# Side-chain edits in a minibinder against a Kribbella family 19 glycoside hydrolase

The surface covered by this binder lay mostly near the N-terminus of the target, a glycoside hydrolase family 19 protein from Kribbella. Its helices presented leucine, valine, alanine and proline side chains, bordered by glutamates, loops and part of a helix near the C-terminus.

Target sequence: MFGARVRRPELVAVGLPGLLAAMEQGQINTPRRVAAFLATLSHESYHEYNIREIGDTRTYGGRGYIQLTGVYNYTEAGEDLGVDLIADPDAAMSLQWSARIAVWYWTVARPRCNEYADTLQFGKICAAIGYPLGNGSEDTRRTDSFKSALRYLTGAVPDGITINRK

The binder was a 76-residue helical miniprotein, with three helices and a loop facing this surface.

Starting sequence: DIEEYSEKLLEVKNSNLSDKEKAKKILNIIRELIKAMKSKGMKDFNTLKKVVKFFRKYLAHKFLKDPKEAEEWIKQ

Predicted starting complex, target first:
């Protein structure tokens, strides 16, 4: 599953209850949806709720499970969740908000991620969450994590997983 | 509800306990989390249970040096 990507297991453990609660609220609770979401977060944050992008000094730089980035995303997430992320951007990597923001992004900002997971269109998830212009090696690594998670959760890797972004 | 387990886990993480004692407490709290998820009636509990069991097994092996001891704690 994701063992090679877990760096700080105690941080993974601390964040896990909030992550599970947020996933349930976002309907990220089927094998395909769970595998897709956790594979994505593995590559965004190593499943660490409080991670900040290394070397990033931007006010609204990448924070938390989903590496929420940019003043627009901080504004929209904050408005929808009822927390002032513009005034307090570090809240985006807090125990209270990091998982809720990740699921908000997956379900509201990028509203088709569950649909793409259900239909094994993992490349479209990479396009929705990852680098906008594409990064073939990163997309492949994320897809490998998705397959590994599906194998763990269901016992097999299904046919029909696509990496095509379009 | 299940989010309260994060505070319990954070308390253990920040404690002065040995790595082995932290691991044992963390593994017990995660087992309690599984029970709370079941009693709350989370939809598709079996899928999320597998995720939690994976992380619990991984944490046991990461924290406990002896694989035999790790497997004994996982059984609890």
């Amino acid at each position: 599953m994701f063992g090679a990507r877990v760096r700080r297991p105690e941080l993974v453990a601390v964040g896990l209850p909030g992550l599970l609660a947020a996933m349930e609220q976002g309907q990220i609770n089927t094998p395909r949806r769970v595998a897709a979401f956790l594979a994505t977060l593995s590559h965004e944050s190593y499943h660490e709720y409080n991670i900040r992008e290394i070397g990033d000094t931007r006010t609204y730089g990448g924070r938390g499970y989903i590496q929420l980035t940019g003043v627009y995303n901080y504004t929209e997430a904050g408005e929808d969740l009822g927390v002032d992320l513009i005034a307090d951007p570090d809240a985006a990597m807090s125990l209270q908000w990091s998982a809720r923001i990740a699921v908000w992004y997956w379900t509201v900002a990028r509203p088709r991620c569950n649909e793409y997971a259900d239909t094994l269109q993992f490349g479209k998830i990479c396009a929705a969450i990852g680098y906008p212009l594409g990064n073939g090696s990163e997309d492949t690594r994320r897809t490998d994590s998705f397959k590994s998670a599906l194998r763990y959760l269901t016992g097999a890797v299904p046919d029909g997983i696509t990496i095509n972004r379009k | 509800d299940i989010e309260e387990y994060s505070e319990k886990l954070l308390e253990v993480k920040n404690s002065n306990l040995s790595d082995k004692e932290k691991a044992k407490k963390i593994l017990n709290i995660i087992r309690e989390l599984i029970k709370a998820m079941k009693s709350k009636g989370m939809k598709d509990f079996n899928t999320l249970k597998k995720v939690v069991k994976f992380f619990r097994k991984y944490l046991a092996h990461k924290f406990l040096k002896d694989p035999k001891e790790a497997e004994e704690w996982i059984k609890q």

All structures and effects described here were computed by prediction, and none was measured. Each design was built from and compared with the baseline, meaning the best design up to that point.

## Leu48Tyr

The predicted effect of Leu48Tyr was to strengthen binding. In the binder's third helix, leucine had touched only target Leu20. Tyrosine kept that contact, reached target Met23 and Asn29, and hydrogen-bonded to the backbone of target Glu24 and Ile28, while binder Lys43 lost its backbone hydrogen bond to Glu24. A ring tipped with a hydroxyl plausibly suited this spot, where nonpolar side chains adjoin available backbone groups. This design became the baseline.

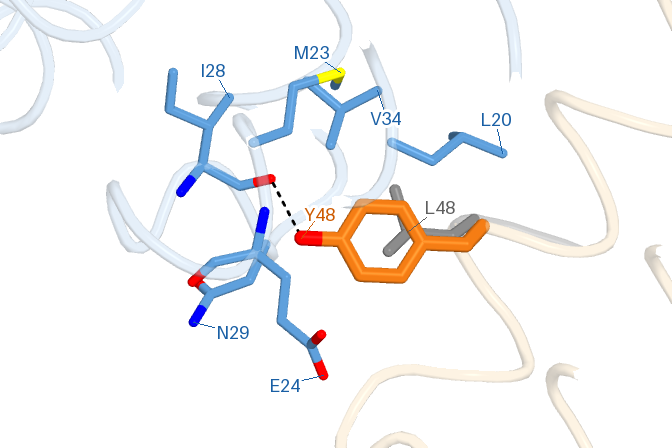
Leu48Tyr, with the old side chain in gray, the new one in orange, and target Leu20, Met23, Glu24, Ile28, Asn29 and Val34 in blue. The close-ups each come from a single predicted structure, whose polar contacts are dashed; only those that persist from model to model count as bonds in the text.

## Leu33Tyr and Tyr48Thr

In the variant with Leu33Tyr and Tyr48Thr, predicted recognition of the target was far poorer than in the baseline. Tyr33, in the binder's second helix, stayed against target Pro17, added a hydrogen bond to its backbone and reached target Leu20. Threonine at binder position 48 retained only the Leu20 contact, and binder Ser6 lost its hydrogen bond to target Val14. Either shorter reach at 48 or added bulk at 33 could have been responsible. Neither edit was kept.

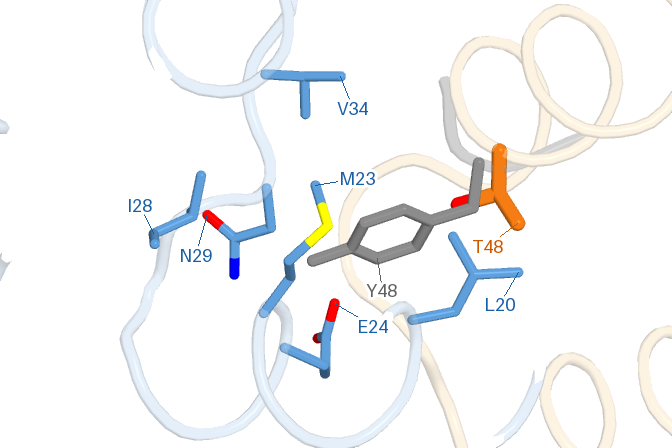
Tyr48Thr beside target Leu20, Met23, Glu24, Ile28 and Asn29.

## Met42Arg and Tyr48Leu

Introducing Met42Arg and Tyr48Leu greatly decreased the binder's predicted affinity. Met42, in the binder's loop, had rested against target Glu24, whereas arginine found no stable partner despite its complementary charge. Binder Leu48 touched target Leu20, Met23, Glu24 and Val34 but could not replace the tyrosine's hydrogen bonds. Restoring leucine undid a favorable edit, and arginine may have added to the cost. Both were discarded.

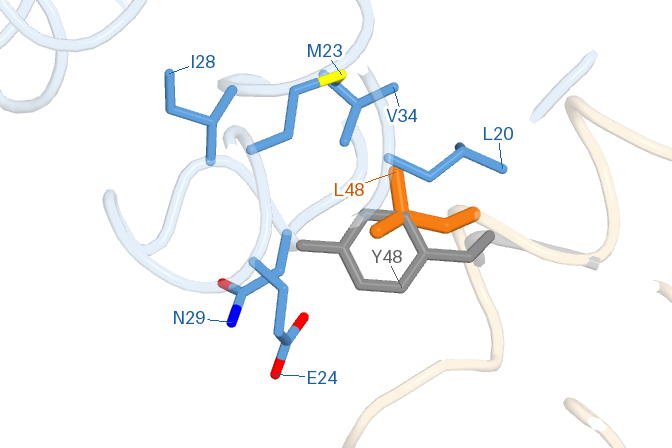
Tyr48Leu among target Leu20, Met23, Glu24 and Val34.

## Lys50Ile

With Lys50Ile, modelled binding came out far weaker than for the baseline. From the binder's third helix, Lys50 had lain against target Tyr152 and Leu153 and formed hydrogen bonds with both. Isoleucine kept only the packing against Leu153, and the backbone hydrogen bond from binder Phe54 to target Tyr152 also disappeared. The long, amine-tipped lysine probably secured this edge of the interface in a way that a branched hydrocarbon could not. Lysine was retained.

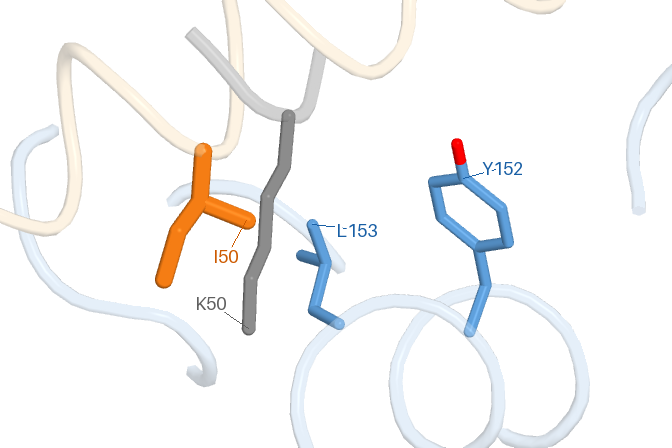
Lys50Ile next to target Tyr152 and Leu153.

## Tyr48Val and Phe63Val

Together, Tyr48Val and Phe63Val left predicted binding about as it was. Binder Val48 touched only target Leu20, while Val63, farther along the third helix, gave up the phenylalanine's contacts with target Pro9 and Glu10. Binder Lys43 regained its backbone hydrogen bond to target Glu24 and reached target Asn29. That may have compensated, but the same gains had accompanied Leu33Tyr and Tyr48Thr, so the contacts did not explain the tolerance. The baseline kept both aromatic residues.

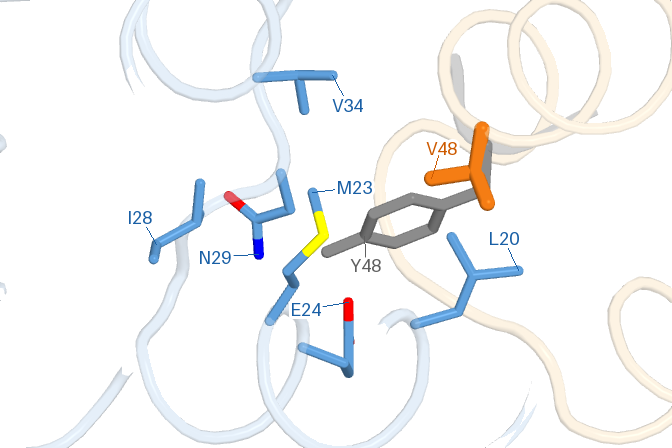
Tyr48Val shown with target Leu20, Met23, Glu24, Ile28 and Asn29.

## Met42Gln

In the Met42Gln variant, computed recognition of the target was poorer than in the baseline. Glutamine, similar in length to methionine but polar, lost the contact with target Glu24. Binder Asp44 now sat close to that glutamate, and binder Leu33 parted from target Pro17. A shift of the loop that brought two negative charges together may have contributed to the loss. Methionine stayed.

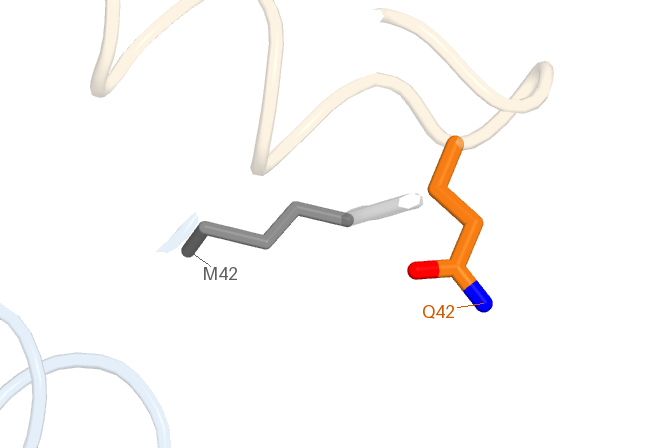
Met42Gln, with the old binder laid onto the new pose and no target residue near enough to be drawn.

## Ile2Gln and Phe54Tyr

Introducing Ile2Gln and Phe54Tyr left predicted affinity essentially unchanged. In the binder's first helix, Gln2 kept contact with target Ala21 and added Pro17. In the third, Tyr54 preserved the packing and backbone hydrogen bond with target Tyr152 but lost target Met1 and Phe2. Binder Ser6 also lost its hydrogen bond to target Val14. The two more polar side chains offered no net advantage, and neither was carried forward.

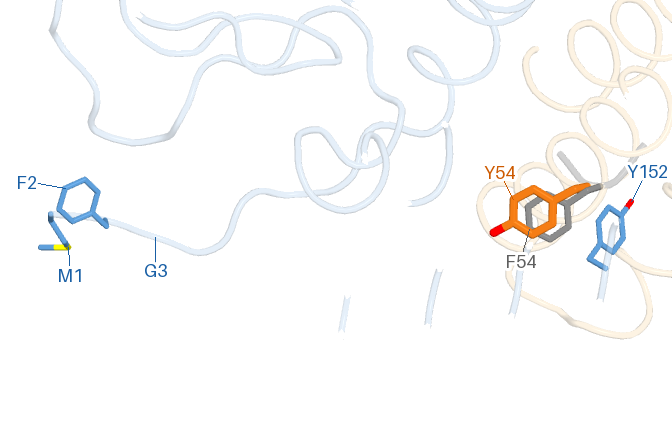
Phe54Tyr near target Met1, Phe2, Gly3 and Tyr152.

## Lys43Gln

With Lys43Gln, predicted binding came out about equal to the baseline. Lysine at this binder loop position had only grazed target Glu24, whereas glutamine formed a backbone hydrogen bond to it. Main-chain bonds need no particular side chain, and lysine had made this one in other designs. The edit was not kept.

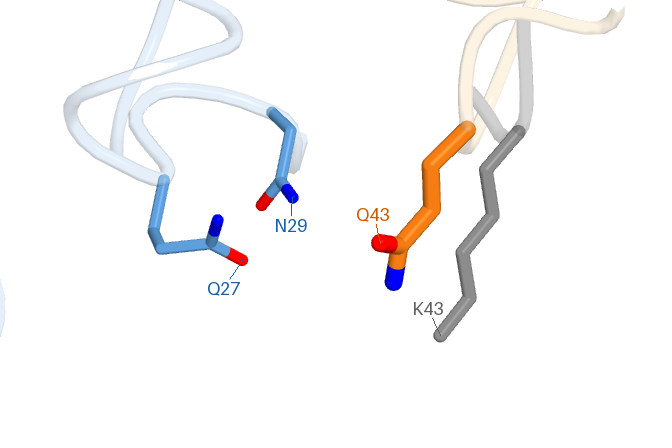
Lys43Gln alongside target Gln27 and Asn29.

## Ile26Met and Asp44Gly

The combined effect of Ile26Met and Asp44Gly was to strengthen predicted binding. In the binder's second helix, Ile26 had scarcely reached target Ala13, while the longer methionine lay against target Glu10. In the loop, glycine exchanged the aspartate's contact with target Asn29 for a backbone hydrogen bond to target Glu24. That glutamate also gained hydrogen bonds from binder Tyr48 and the backbone of binder Lys43.

Removing a negative charge and freeing the backbone may have let the loop settle around Glu24, although the contributions of the two edits could not be separated. Both entered the baseline.

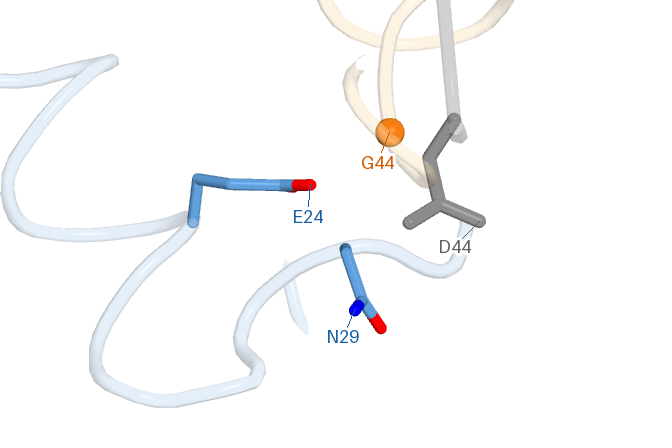
Asp44Gly beside target Glu24 and Asn29.

## Ile30Leu

In the Ile30Leu variant, predicted recognition of the target improved over the baseline. Isoleucine, in the binder's second helix, had made no lasting target contact, and leucine only brushed target Ala13. Elsewhere, binder Lys62 formed a salt bridge with target Glu10, binder Lys50 gained packing against target Tyr152, and binder Lys13 traded target Glu10 for Leu11. The benefit was probably indirect, since moving a side chain's branch point can adjust how helices sit together. The edit was carried forward.

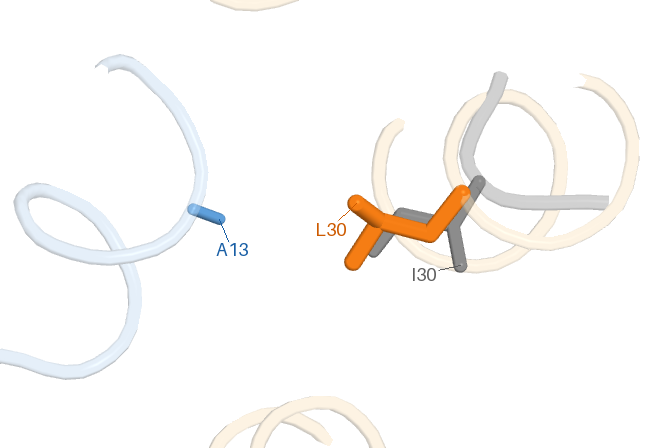
Ile30Leu near target Ala13.

## Lys43Glu

Introducing Lys43Glu left the binder's expected affinity about the same. Both residues made a backbone hydrogen bond to target Glu24. Reversing a charge near a glutamate might seem costly, but this result, like that for glutamine, suggested that binder position 43 acted through its main chain. The baseline kept lysine.

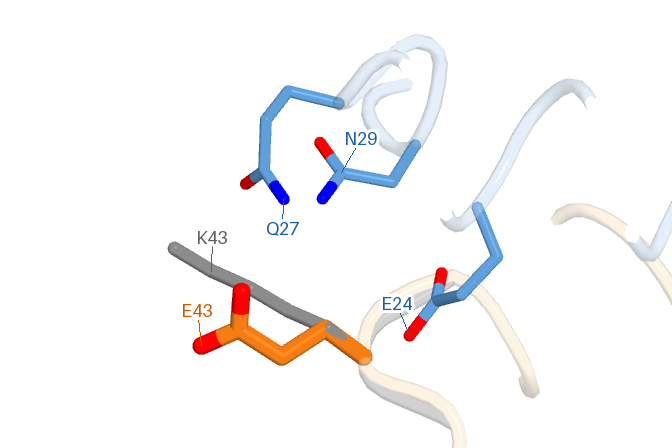
Lys43Glu with target Glu24, Gln27 and Asn29.

## Leu9Val

With Leu9Val, computed binding came out roughly level with the baseline. Leucine, in the binder's first helix, had covered target Val14 and Pro17, and the smaller valine covered Ala13 and Val14. One nonpolar contact apparently substituted for another, and the loss of packing by binder Lys13 on target Leu11 and binder Lys50 on target Tyr152 carried no evident cost. Leucine was retained.

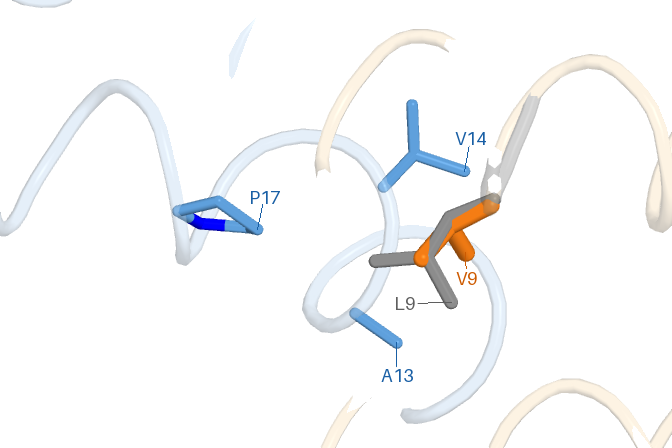
Leu9Val facing target Ala13, Val14 and Pro17.

## Met42Ser

Met42Ser left modelled binding much as it was. Serine made only marginal contact with target Glu24, against which methionine had packed, so that packing was evidently dispensable here. The contrast with glutamine could reflect serine's smaller size, or the absence of binder Asp44 and its charge from this baseline. The edit was not adopted.

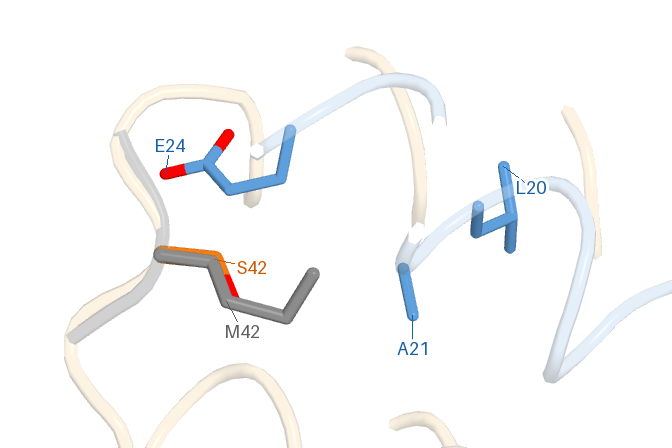
Met42Ser shown with target Leu20, Ala21 and Glu24.

## Leu33Asp

In the Leu33Asp variant, predicted recognition was about equal to that of the baseline. Aspartate remained against target Pro17, while the start of the binder's first helix changed partners: Ile2 moved from target Pro17 and Ala21 to Leu95 and Gln96, and binder Glu3 from Ala21 to Pro17. Burying a carboxylate is usually costly, so position 33 may have been partly exposed to solvent. Leucine stayed.

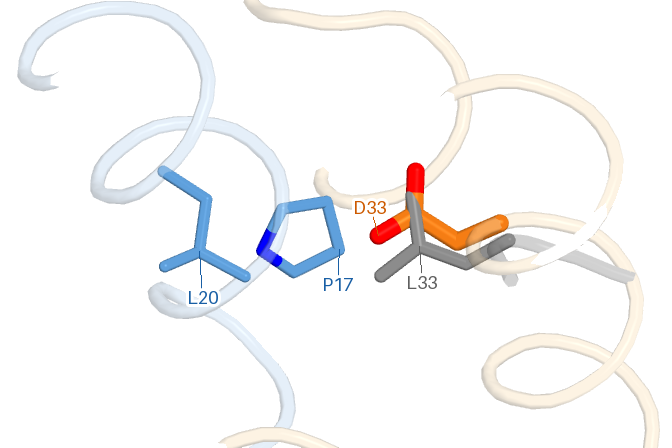
Leu33Asp next to target Pro17 and Leu20.

## Leu9Met

Introducing Leu9Met made no appreciable difference to predicted affinity. Like valine, methionine touched target Ala13 and Val14 in place of Val14 and Pro17, with the same losses at binder Lys13 and Lys50. This patch seemed to accept nonpolar side chains of several shapes. The baseline was unchanged.

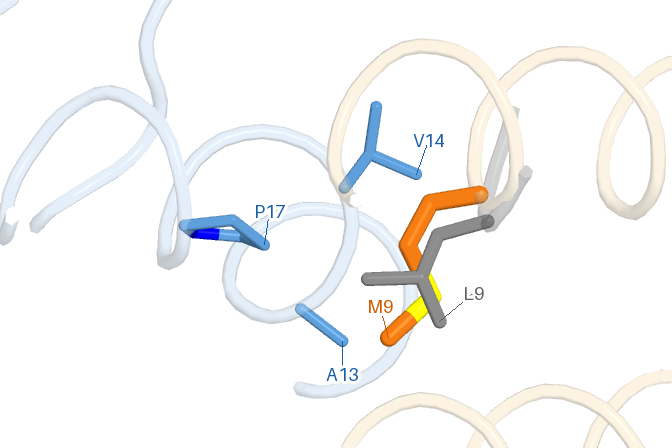
Leu9Met beside target Ala13, Val14 and Pro17.

## Leu9Arg

With Leu9Arg, predicted binding came out weaker than for the baseline. Arginine still touched target Val14 and Pro17, but binder Ser6 lost both its hydrogen bond to the Val14 backbone and its contact with Pro17, and binder Glu3 left target Ala21. A bulky charged group over this nonpolar patch probably disturbed the seating of the first helix. The edit was discarded.

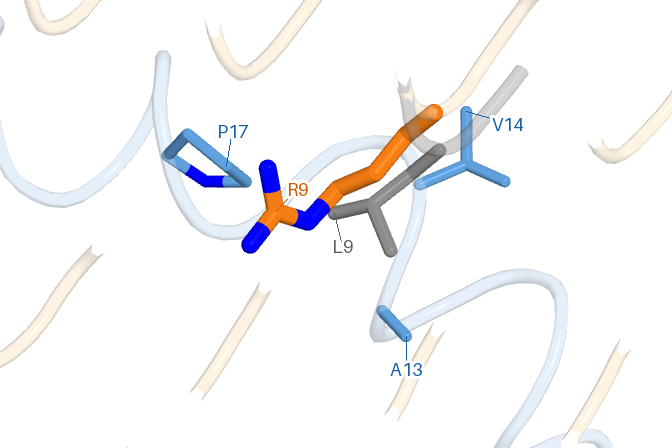
Leu9Arg near target Ala13, Val14 and Pro17.

## Phe54Ile

The computed effect of Phe54Ile was to leave binding about where it stood. The phenylalanine had touched target Met1, Phe2, Val6 and Tyr152 and made a backbone hydrogen bond to Tyr152. Isoleucine kept only the packing against Tyr152, while binder Tyr58 gained a hydrogen bond to the backbone of target Met1, which may have offset the losses. As with tyrosine, this position's contacts with the target's N-terminus appeared dispensable. Phenylalanine was retained.

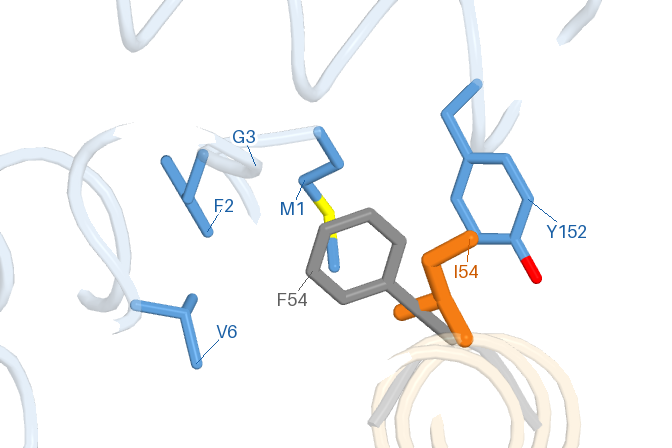
Phe54Ile among target Met1, Phe2, Gly3, Val6 and Tyr152.

## Ile26Met, Ile30Leu, Asp44Gly and Leu48Tyr together

The best design of the series carried Ile26Met, Ile30Leu, Asp44Gly and Leu48Tyr. Its predicted binding was far stronger than that of the starting design, and its interface was modelled with confidence.

Final sequence: DIEEYSEKLLEVKNSNLSDKEKAKKMLNILRELIKAMKSKGMKGFNTYKKVVKFFRKYLAHKFLKDPKEAEEWIKQ

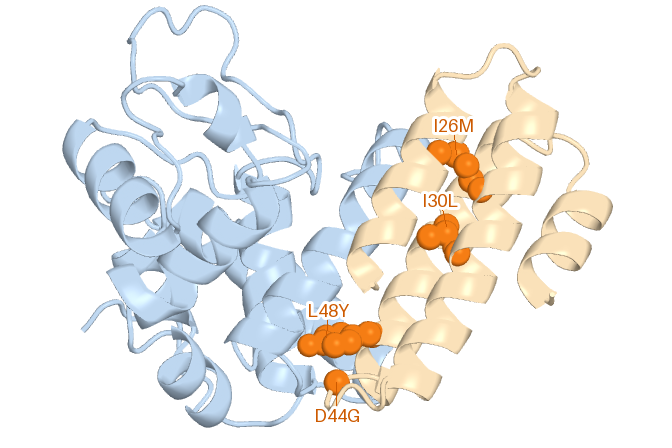
The whole final complex, with the target in pale blue, the binder in pale orange and the side chains that differ from the start as orange spheres.

## What the target wants from a binder

The predictions favored a third helix carrying lysine at position 50, hydrogen-bonded to target Tyr152 and Leu153, and tyrosine at 48, reaching from target Leu20 to the backbone of Glu24 and Ile28. Tyrosine outranked leucine, although valine matched it when paired with Phe63Val. They also favored glycine at loop position 44 together with methionine at 26, and leucine over isoleucine at 30, despite its slight direct contact.

Binder position 9 was best kept nonpolar, with leucine, valine or methionine over target Val14. Positions 33, 43 and 54 allowed more variety, and 42 accepted serine in a design containing Gly44. Binder Val51, Phe55, Tyr58 and Leu59 supplied further packing but were never varied, so their preferences remained untested.

The predictions argued against isoleucine at binder position 50, arginine at 9 and, at least alongside Asp44, glutamine at 42. They also disfavored Leu33Tyr with Tyr48Thr and Met42Arg with Tyr48Leu, each judged as a pair.